# Antibody Fv designs against a Nudix hydrolase domain-containing protein

The target was a Nudix hydrolase domain-containing protein from Betaproteobacteria.

Target sequence: MKKIPISIQVIIFCDDKNILLLQRKDNPNYWQSVTGSIEKDESPKECAGREVFEETGLIVNDYNFYSLNQRNQYQIYPEWKHRYDENVSTNIEHLFALQLPKKEHIIINPQEHVEYIWTDLEDAIKKVFSWTNRNALINFKKFYE

Starting Fv, numbered sequentially along each chain: VH: EVKLLESGPGLVAPSESLSITCTISGFSMKYSIVSWIRQPPGKGLEWLGVIWNNGNAFFNSLFKSRLSITRDNSKSQVFLEMDSLQTDDTAMYYCAKPYNREDKVYWGQGTSVTVSS VL: EIVMTQSPKFMSTSIGDRVNITCKATQNINDNLTWYQQKPGQSPQALIFLASERFTGVPARFTGSGSGTDFTLTINNVKSEDLADYFCLQSKSSPKTFGSGTKLEIK

Predicted starting complex, target first:
């Protein structure tokens, strides 16, 4: 099944300004926010909620979950184009935030990640591996402060 | 109110199979991640495995060859099956699930399984 | 598999005392440690997650500390209802593994 070129990113943070980052299983040097591609007949918001649960065990409807009203559009790298239909060249990534009242109990899905950390926003900006994740955190910092 | 209740056979002969049912009430199975834990008499706790809402299960490697964890969301049930029981499989068997909204981990009361000839 | 070694195995104490229970991991688990209490005849109940974060309703006299491989559960001002077995659980790596347990008795 070919991937749909629409994805999501969720910045998960708590009231004491800590950001949740997940360590990738396939690249343990890589840390990230929750991300994933939409599935058939799924809205970006539904996808964001599903991916948060699948990667962390958090249920978004228990918390303050909202769109950042921002999107990243970028070209799909040549080495990944085989995952998409032939004429697909760009991906659109929708940004969301999940606000927690405190650090919550996290259940890592071992199929995707090996570890998680709670860290401050400045460290999170340095630690994430992708430019889209970093850019989202930088923009988030401007609104949060 | 969230409740978990284990139901099992009580007594099992050596080399036979065990089947335990965890019935969950007061919570949507769509958002349930359920773990199985056992406790031999007078001893500590042993983690057996976990099942995600979509049926993906992960097992303690010491038990992997003889464990199966499955679920039937329409019945609000999660199942533990274990093959080739021996006397040292005698234990209290628990299911447990976290629930962050209540800042709590729910445990069933446990079901006692004795493996004896 | 990460082995969790608890000490002491048994401890007898008096009401009002301070008690320390330790848990040592064979590998770095950062702060992915949960403390459980199991009173006689009851299912385990979670006290602390992320090594130091109390679950709601857990009395402040229970505190957790440590990171990496060495962890401590401290019970200040021990009360009669603290008679229980105490277990740590690491959740960094699958399979999750429990410590061997500490039985706390009240004189």
């Amino acid at each position: 099944m070919k991937k749909i070129p629409i994805s999501i990113q969720v910045i998960i943070f708590c009231d004491d300004k800590n950001i949740l980052l997940l360590q990738r299983k396939d690249n343990p040097n890589y840390w990230q926010s929750v991300t994933g591609s939409i599935e058939k007949d799924e809205s970006p918001k539904e996808c964001a909620g599903r991916e948060v649960f699948e990667e962390t065990g958090l249920i978004v409807n228990d918390y303050n979950f909202y769109s950042l009203n921002q999107r990243n559009q970028y070209q799909i790298y040549p080495e990944w184009k085989h995952r998409y239909d032939e004429n697909v060249s760009t991906n659109i990534e929708h940004l969301f935030a999940l606000q927690l009242p405190k650090k919550e109990h996290i259940i890592i899905n071992p199929q995707e990640h090996v570890e998680y950390i709670w860290t401050d926003l400045e460290d999170a900006i340095k630690k994430v591996f992708s430019w889209t994740n970093r850019n989202a955190l930088i923009n988030f910092k401007k609104f949060y402060e | 109110e969230v409740k978990l209740l284990e139901s099992g056979p009580g007594l099992v002969a050596p080399s036979e199979s065990l089947s335990i049912t965890c019935t969950i009430s007061g919570f949507s199975m769509k958002y349930s991640i359920v773990s199985w834990i056992r406790q031999p008499p007078g001893k500590g706790l042993e983690w057996l495995g976990v099942i995600w809402n979509n049926g993906n299960a992960f097992f303690n490697s010491l038990f992997k060859s003889r464990l199966s964890i499955t679920r039937d969301n329409s019945k609000s049930q999660v199942f533990l099956e274990m093959d080739s029981l021996q006397t040292d499989d005698t234990a209290m068997y628990y299911c447990a699930k976290p629930y962050n909204r209540e800042d709590k981990v729910y445990w069933g009361q446990g079901t006692s399984v004795t493996v004896s000839s | 598999e990460i082995v969790m070694t608890q000490s002491p195995k048994f401890m007898s104490t008096s009401i009002g005392d301070r008690v320390n229970i330790t848990c040592k991991a064979t590998q770095n688990i950062n702060d992915n440690l949960t403390w459980y209490q199991q009173k006689p005849g009851q299912s385990p109940q979670a006290l602390i997650f992320l090594a130091s974060e109390r679950f709601t309703g857990v009395p402040a006299r229970f505190t957790g500390s440590g990171s990496g491989t060495d962890f401590t559960l401290t019970i200040n001002n021990v009360k009669s209802e603290d008679l229980a077995d105490y277990f740590c659980l690491q959740s960094k790596s699958s399979p999750k593994t429990f410590g061997s347990g500490t039985k706390l008795e009240i004189k």

All structures and outcomes here were predicted rather than measured, and real binding may differ.

## Light framework and CDR-L3

After the framework swap light F49V, predicted binding was far worse than that of the starting design. The phenylalanine had rested against target K103, E104 and H105, whereas valine made no steady contact, probably because it was too short to reach this loop. A few contacts formed elsewhere, but heavy D103 lost its salt bridge to target K102, and light N30 its hydrogen bond to target E115. The swap was dropped.

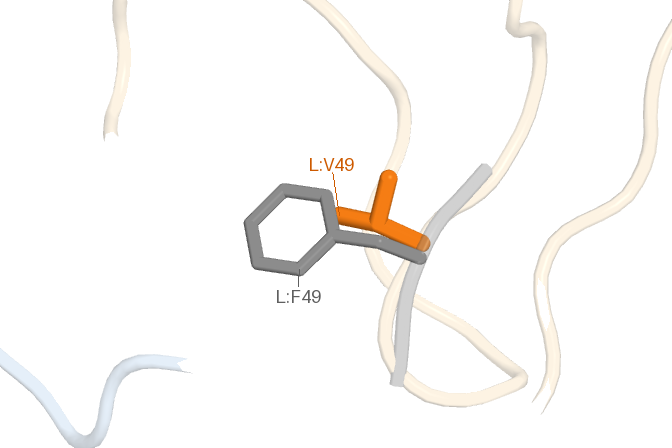
Light F49V, with the old binder overlaid on the new pose, the old side chain gray and the new one orange; target residues, blue in close-ups, were too distant to draw here. Throughout, dashed lines are the polar contacts of just the one model drawn; the text counts only contacts that most of the models share.

The CDR-L3 swap light K92R had no clear effect on expected affinity. Arginine, like lysine, lay against target E115 and formed a salt bridge with it, so either long, positive side chain seemed to suit the spot. Lysine stayed.

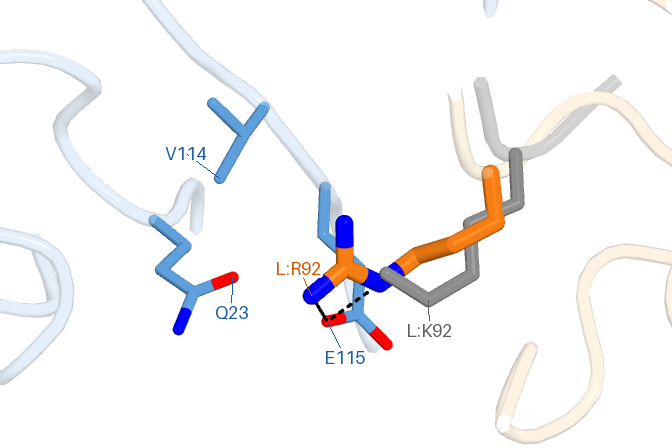
Light K92R with target Q23, V114 and E115.

## Heavy CDR loops

For heavy I33V in CDR-H1, the prediction was that binding went down. Both side chains touched target F53 and I107, so no lost partner explained the drop. With one carbon fewer, valine may have filled this hydrophobic space less snugly. Isoleucine was retained.

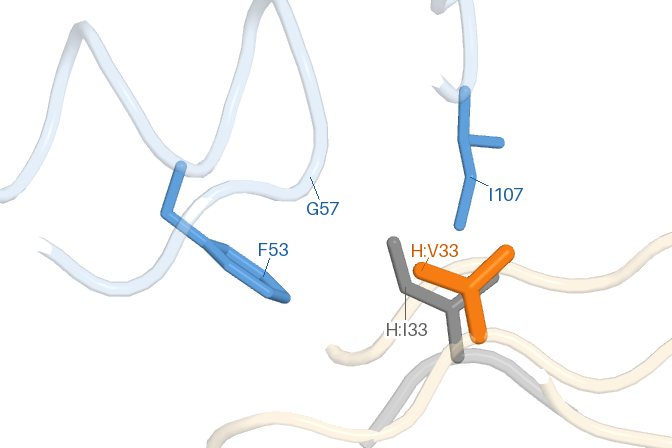
Heavy I33V with target F53, G57 and I107.

With heavy S32I in place in the same loop, modelled binding fell sharply. Serine had only grazed target F53, and the isoleucine design could not be placed reliably on the target. A bulky, branched side chain may have disturbed the loop, although the contacts did not establish a cause. The swap was discarded.

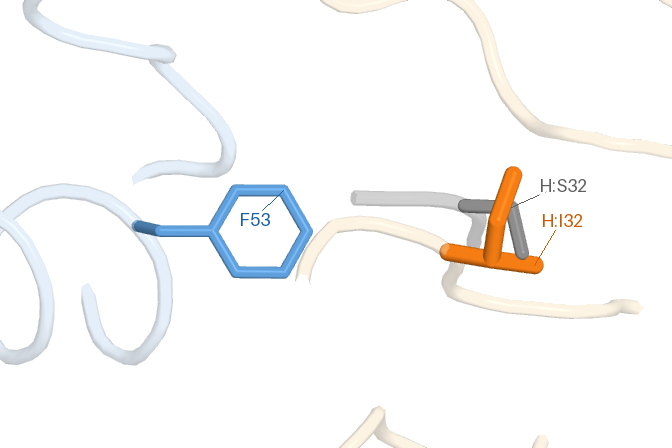
Heavy S32I with target F53.

According to the prediction, heavy W52Y in CDR-H2 made the antibody much worse at holding the target. Tryptophan had spanned target E54, I107, I108 and N109, and with tyrosine no dependable binding arrangement emerged. A single ring probably could not cover the same surface as the broad indole. Tryptophan stayed.

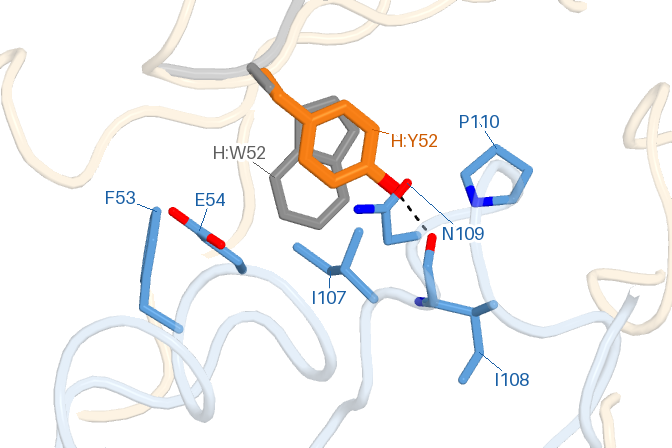
Heavy W52Y with target F53, E54, I107, I108, N109 and P110.

The computed effect of heavy F58Q, also in CDR-H2, was strongly unfavorable for binding. The phenyl ring had lain against target P110 and Q111, while the glutamine design's position on the target was uncertain. Aromatic rings pack well against proline, and a flexible, polar amide was probably a poor substitute. The swap was not kept.

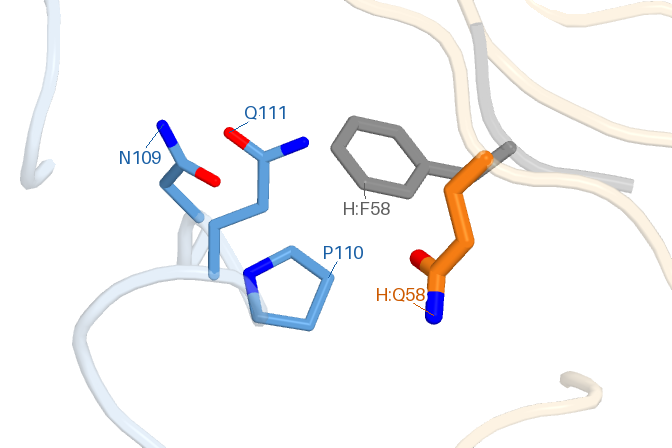
Heavy F58Q with target N109, P110 and Q111.

After heavy R101V in CDR-H3, predicted binding was much weaker than that of the best design so far, still the starting one. Arginine had leaned on target D62, and valine left the complex without a trustworthy pose. Length and positive charge may both have helped beside that aspartate, though no salt bridge had been seen. Arginine was retained.

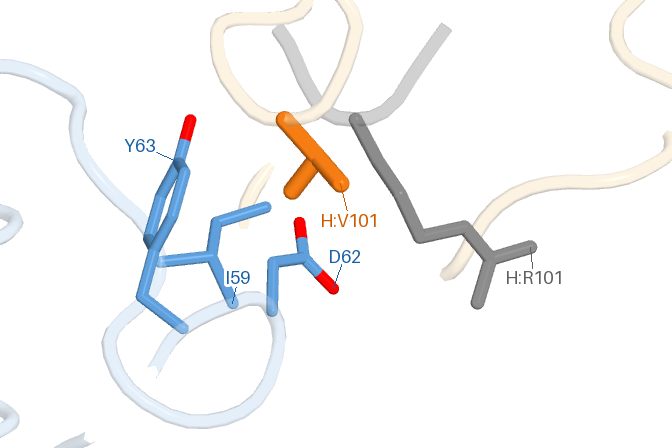
Heavy R101V overlaid on the earlier design's pose, with target I59, D62 and Y63.

## CDR-L1 and CDR-H1

For light N32Y in CDR-L1, little or no effect on affinity was expected. Asparagine had hydrogen-bonded to target E115 and Y116. Tyrosine packed against both and bonded to the backbone of target Y116, but gave up the bond to target E115. The gain and loss may have cancelled, and the swap was not adopted.

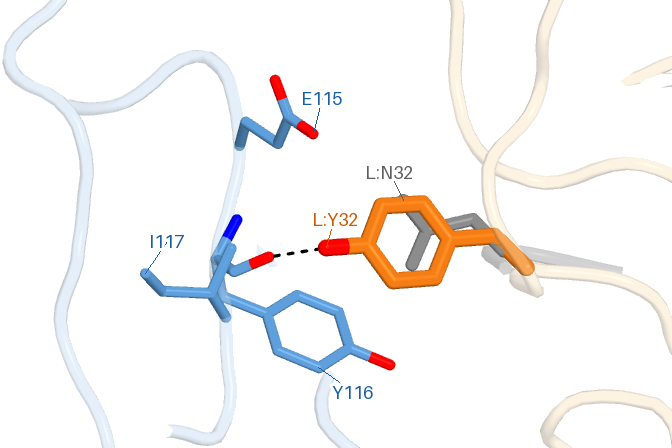
Light N32Y with target E115, Y116 and I117.

The call for heavy Y31I in CDR-H1 was that predicted binding went steeply down. Tyrosine had covered target F53 and I59, but the isoleucine design had no reliable placement. Hydrophobic character alone was apparently not enough here, and the swap was dropped.

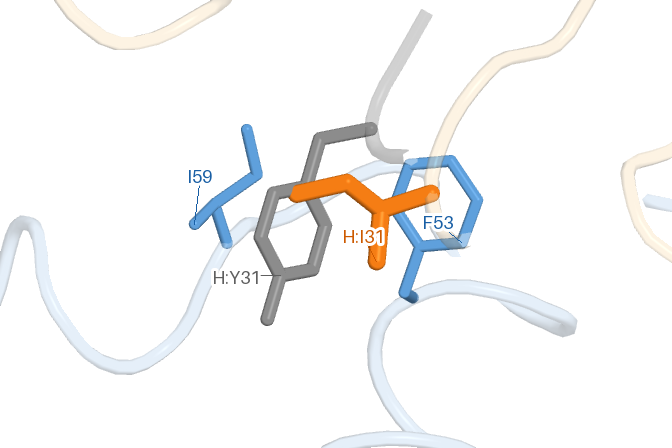
Heavy Y31I with target F53 and I59.

With heavy Y31N in place, computed binding fell. Asparagine still touched target I59 but lost target F53, and the antibody shifted on the target. This suggested that contact between the two aromatic rings had helped set the pose. Tyrosine stayed.

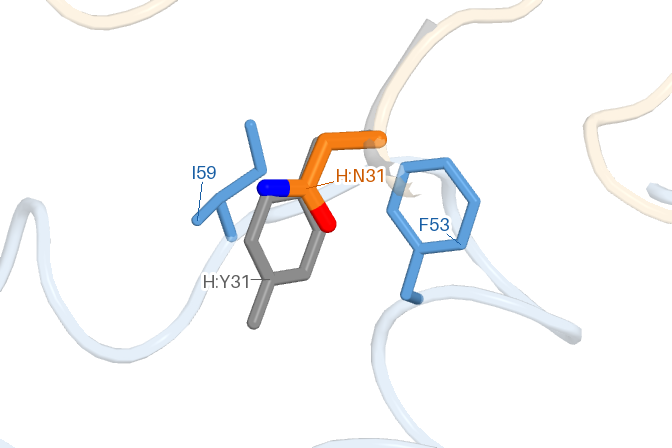
Heavy Y31N with target F53 and I59.

In the prediction, heavy Y31T left the antibody far less able to hold the target. No dependable pose emerged, and threonine probably lacked the reach and flat face that tyrosine offered target F53 and I59. Threonine and isoleucine both branch next to the backbone, which might explain why they fared worse than asparagine. The swap was discarded.

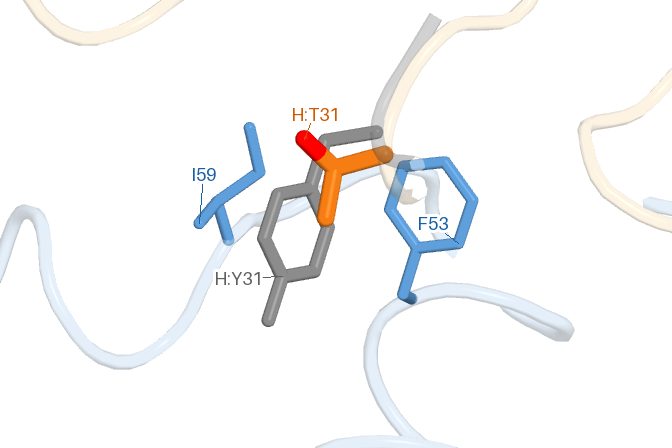
Heavy Y31T with target F53 and I59.

The modelled effect of light N32H in CDR-L1 was favorable for binding. Where asparagine had offered only hydrogen bonds, histidine packed against target E115 and Y116 while keeping the bond to target E115. Its small, polar ring seemed to supply the packing of tyrosine without sacrificing that bond. This became the best design so far.

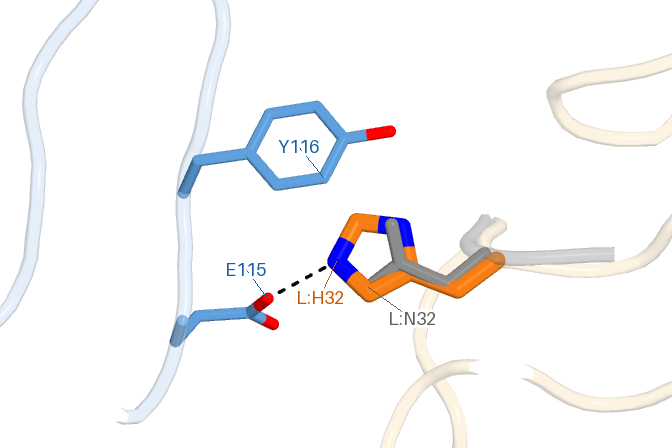
Light N32H with target E115 and Y116.

## CDR-L3 and CDR-H3

When light K92R was tried on the design carrying light H32, predicted binding was on par with that of the best design so far. Arginine preserved lysine's packing and salt bridge with target E115 and added a hydrogen bond to the backbone of target V114. The extra bond brought no evident benefit, and lysine stayed.

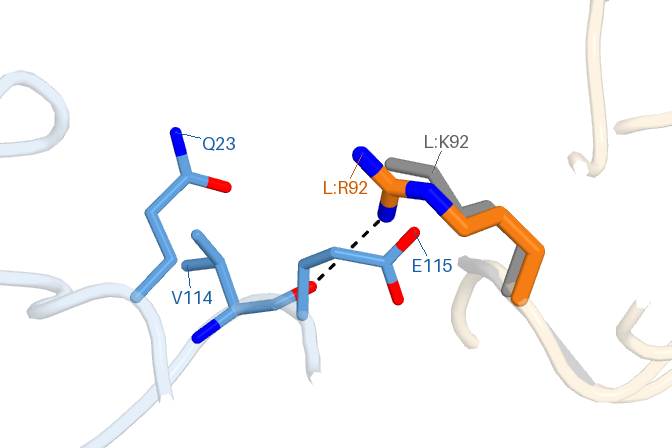
Light K92R with target Q23, V114 and E115.

The expected effect of heavy N100Q in CDR-H3 on affinity was beneficial. Asparagine had hydrogen-bonded to the backbone of target H105. Glutamine kept that bond, added another to the backbone of target T56, and nestled against target G57, L58, E104 and H105. Its extra methylene probably let it bridge two stretches of the target chain.

Elsewhere, heavy W52 gained a hydrogen bond to the backbone of target E54 and a contact with target P110, and the backbone of heavy R101 bonded to target Y63. Light K92 lost its salt bridge to target E115. The swap was carried forward alongside light N32H.

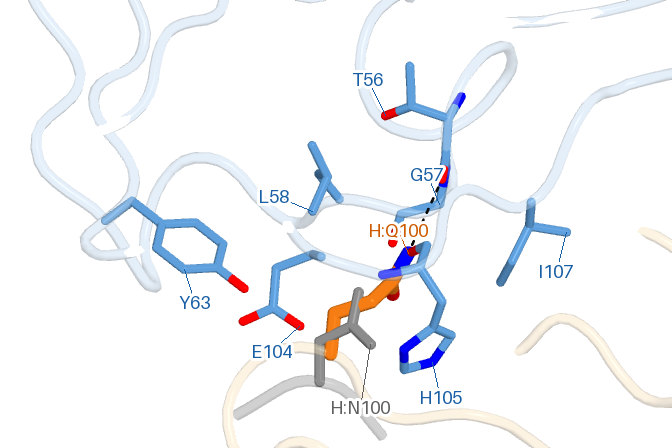
Heavy N100Q with target T56, G57, L58, Y63, E104, H105 and I107.

For heavy P98L in the same loop, the prediction was that binding went up. Proline had touched target I107, and leucine reached both that residue and target H105. Heavy Q100 and light F55 stopped packing against target H105, so leucine appeared to take over this surface, perhaps with a closer fit. The swap joined the other two in the best design so far.

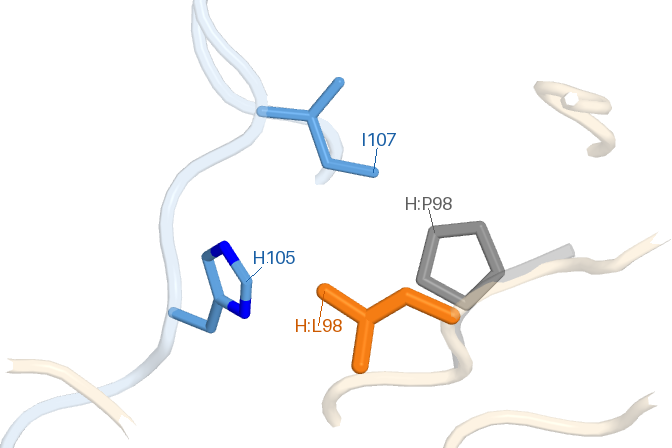
Heavy P98L with target H105 and I107.

## CDR-L2

With light E53D in place, modelled binding stayed level. Glutamate had formed a salt bridge with target K103, which the shorter aspartate only brushed. That charge pair therefore seemed to contribute little, as is common for salt bridges exposed to water. Glutamate was retained.

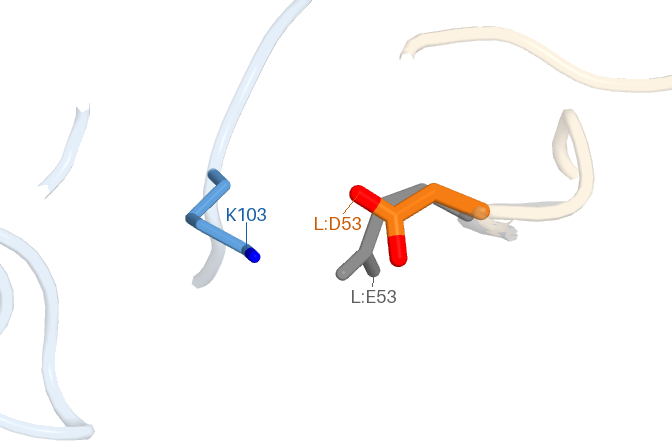
Light E53D with target K103.

## The whole interface

The best design overall carried light N32H, heavy N100Q and heavy P98L. It was predicted to bind far better than the starting design, and its interface was modelled with confidence.

Final sequence: VH: EVKLLESGPGLVAPSESLSITCTISGFSMKYSIVSWIRQPPGKGLEWLGVIWNNGNAFFNSLFKSRLSITRDNSKSQVFLEMDSLQTDDTAMYYCAKLYQREDKVYWGQGTSVTVSS VL: EIVMTQSPKFMSTSIGDRVNITCKATQNINDHLTWYQQKPGQSPQALIFLASERFTGVPARFTGSGSGTDFTLTINNVKSEDLADYFCLQSKSSPKTFGSGTKLEIK

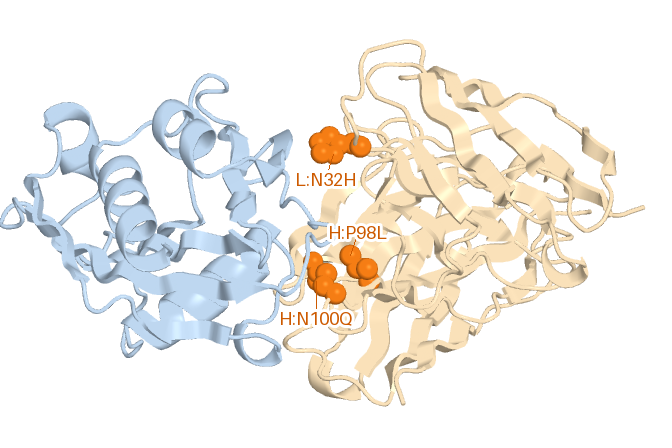
The final complex, with the target pale blue, the antibody pale orange and the side chains of light N32H, heavy N100Q and heavy P98L as orange spheres.

The predictions favored aromatic side chains at four positions: heavy Y31 on target F53 and I59, heavy W52 along target I107 to P110, heavy F58 on target P110 and Q111, and light F49 on target K103 to H105. Around target I107, they preferred the larger aliphatic side chains of heavy I33 and heavy L98.

They also favored polar residues that could pack and hydrogen-bond at once: light H32 against target E115 and Y116, and heavy Q100 between the backbones of target T56 and H105. Heavy position 101 did better with a long arginine beside target D62, and heavy position 32 with a small serine. Swaps that preserved charge at light positions 53 and 92 made little difference.

The changes to avoid, by these predictions, were shrinking or removing the four aromatic rings, shortening heavy I33 or heavy R101, and putting a bulky, branched residue in place of heavy S32.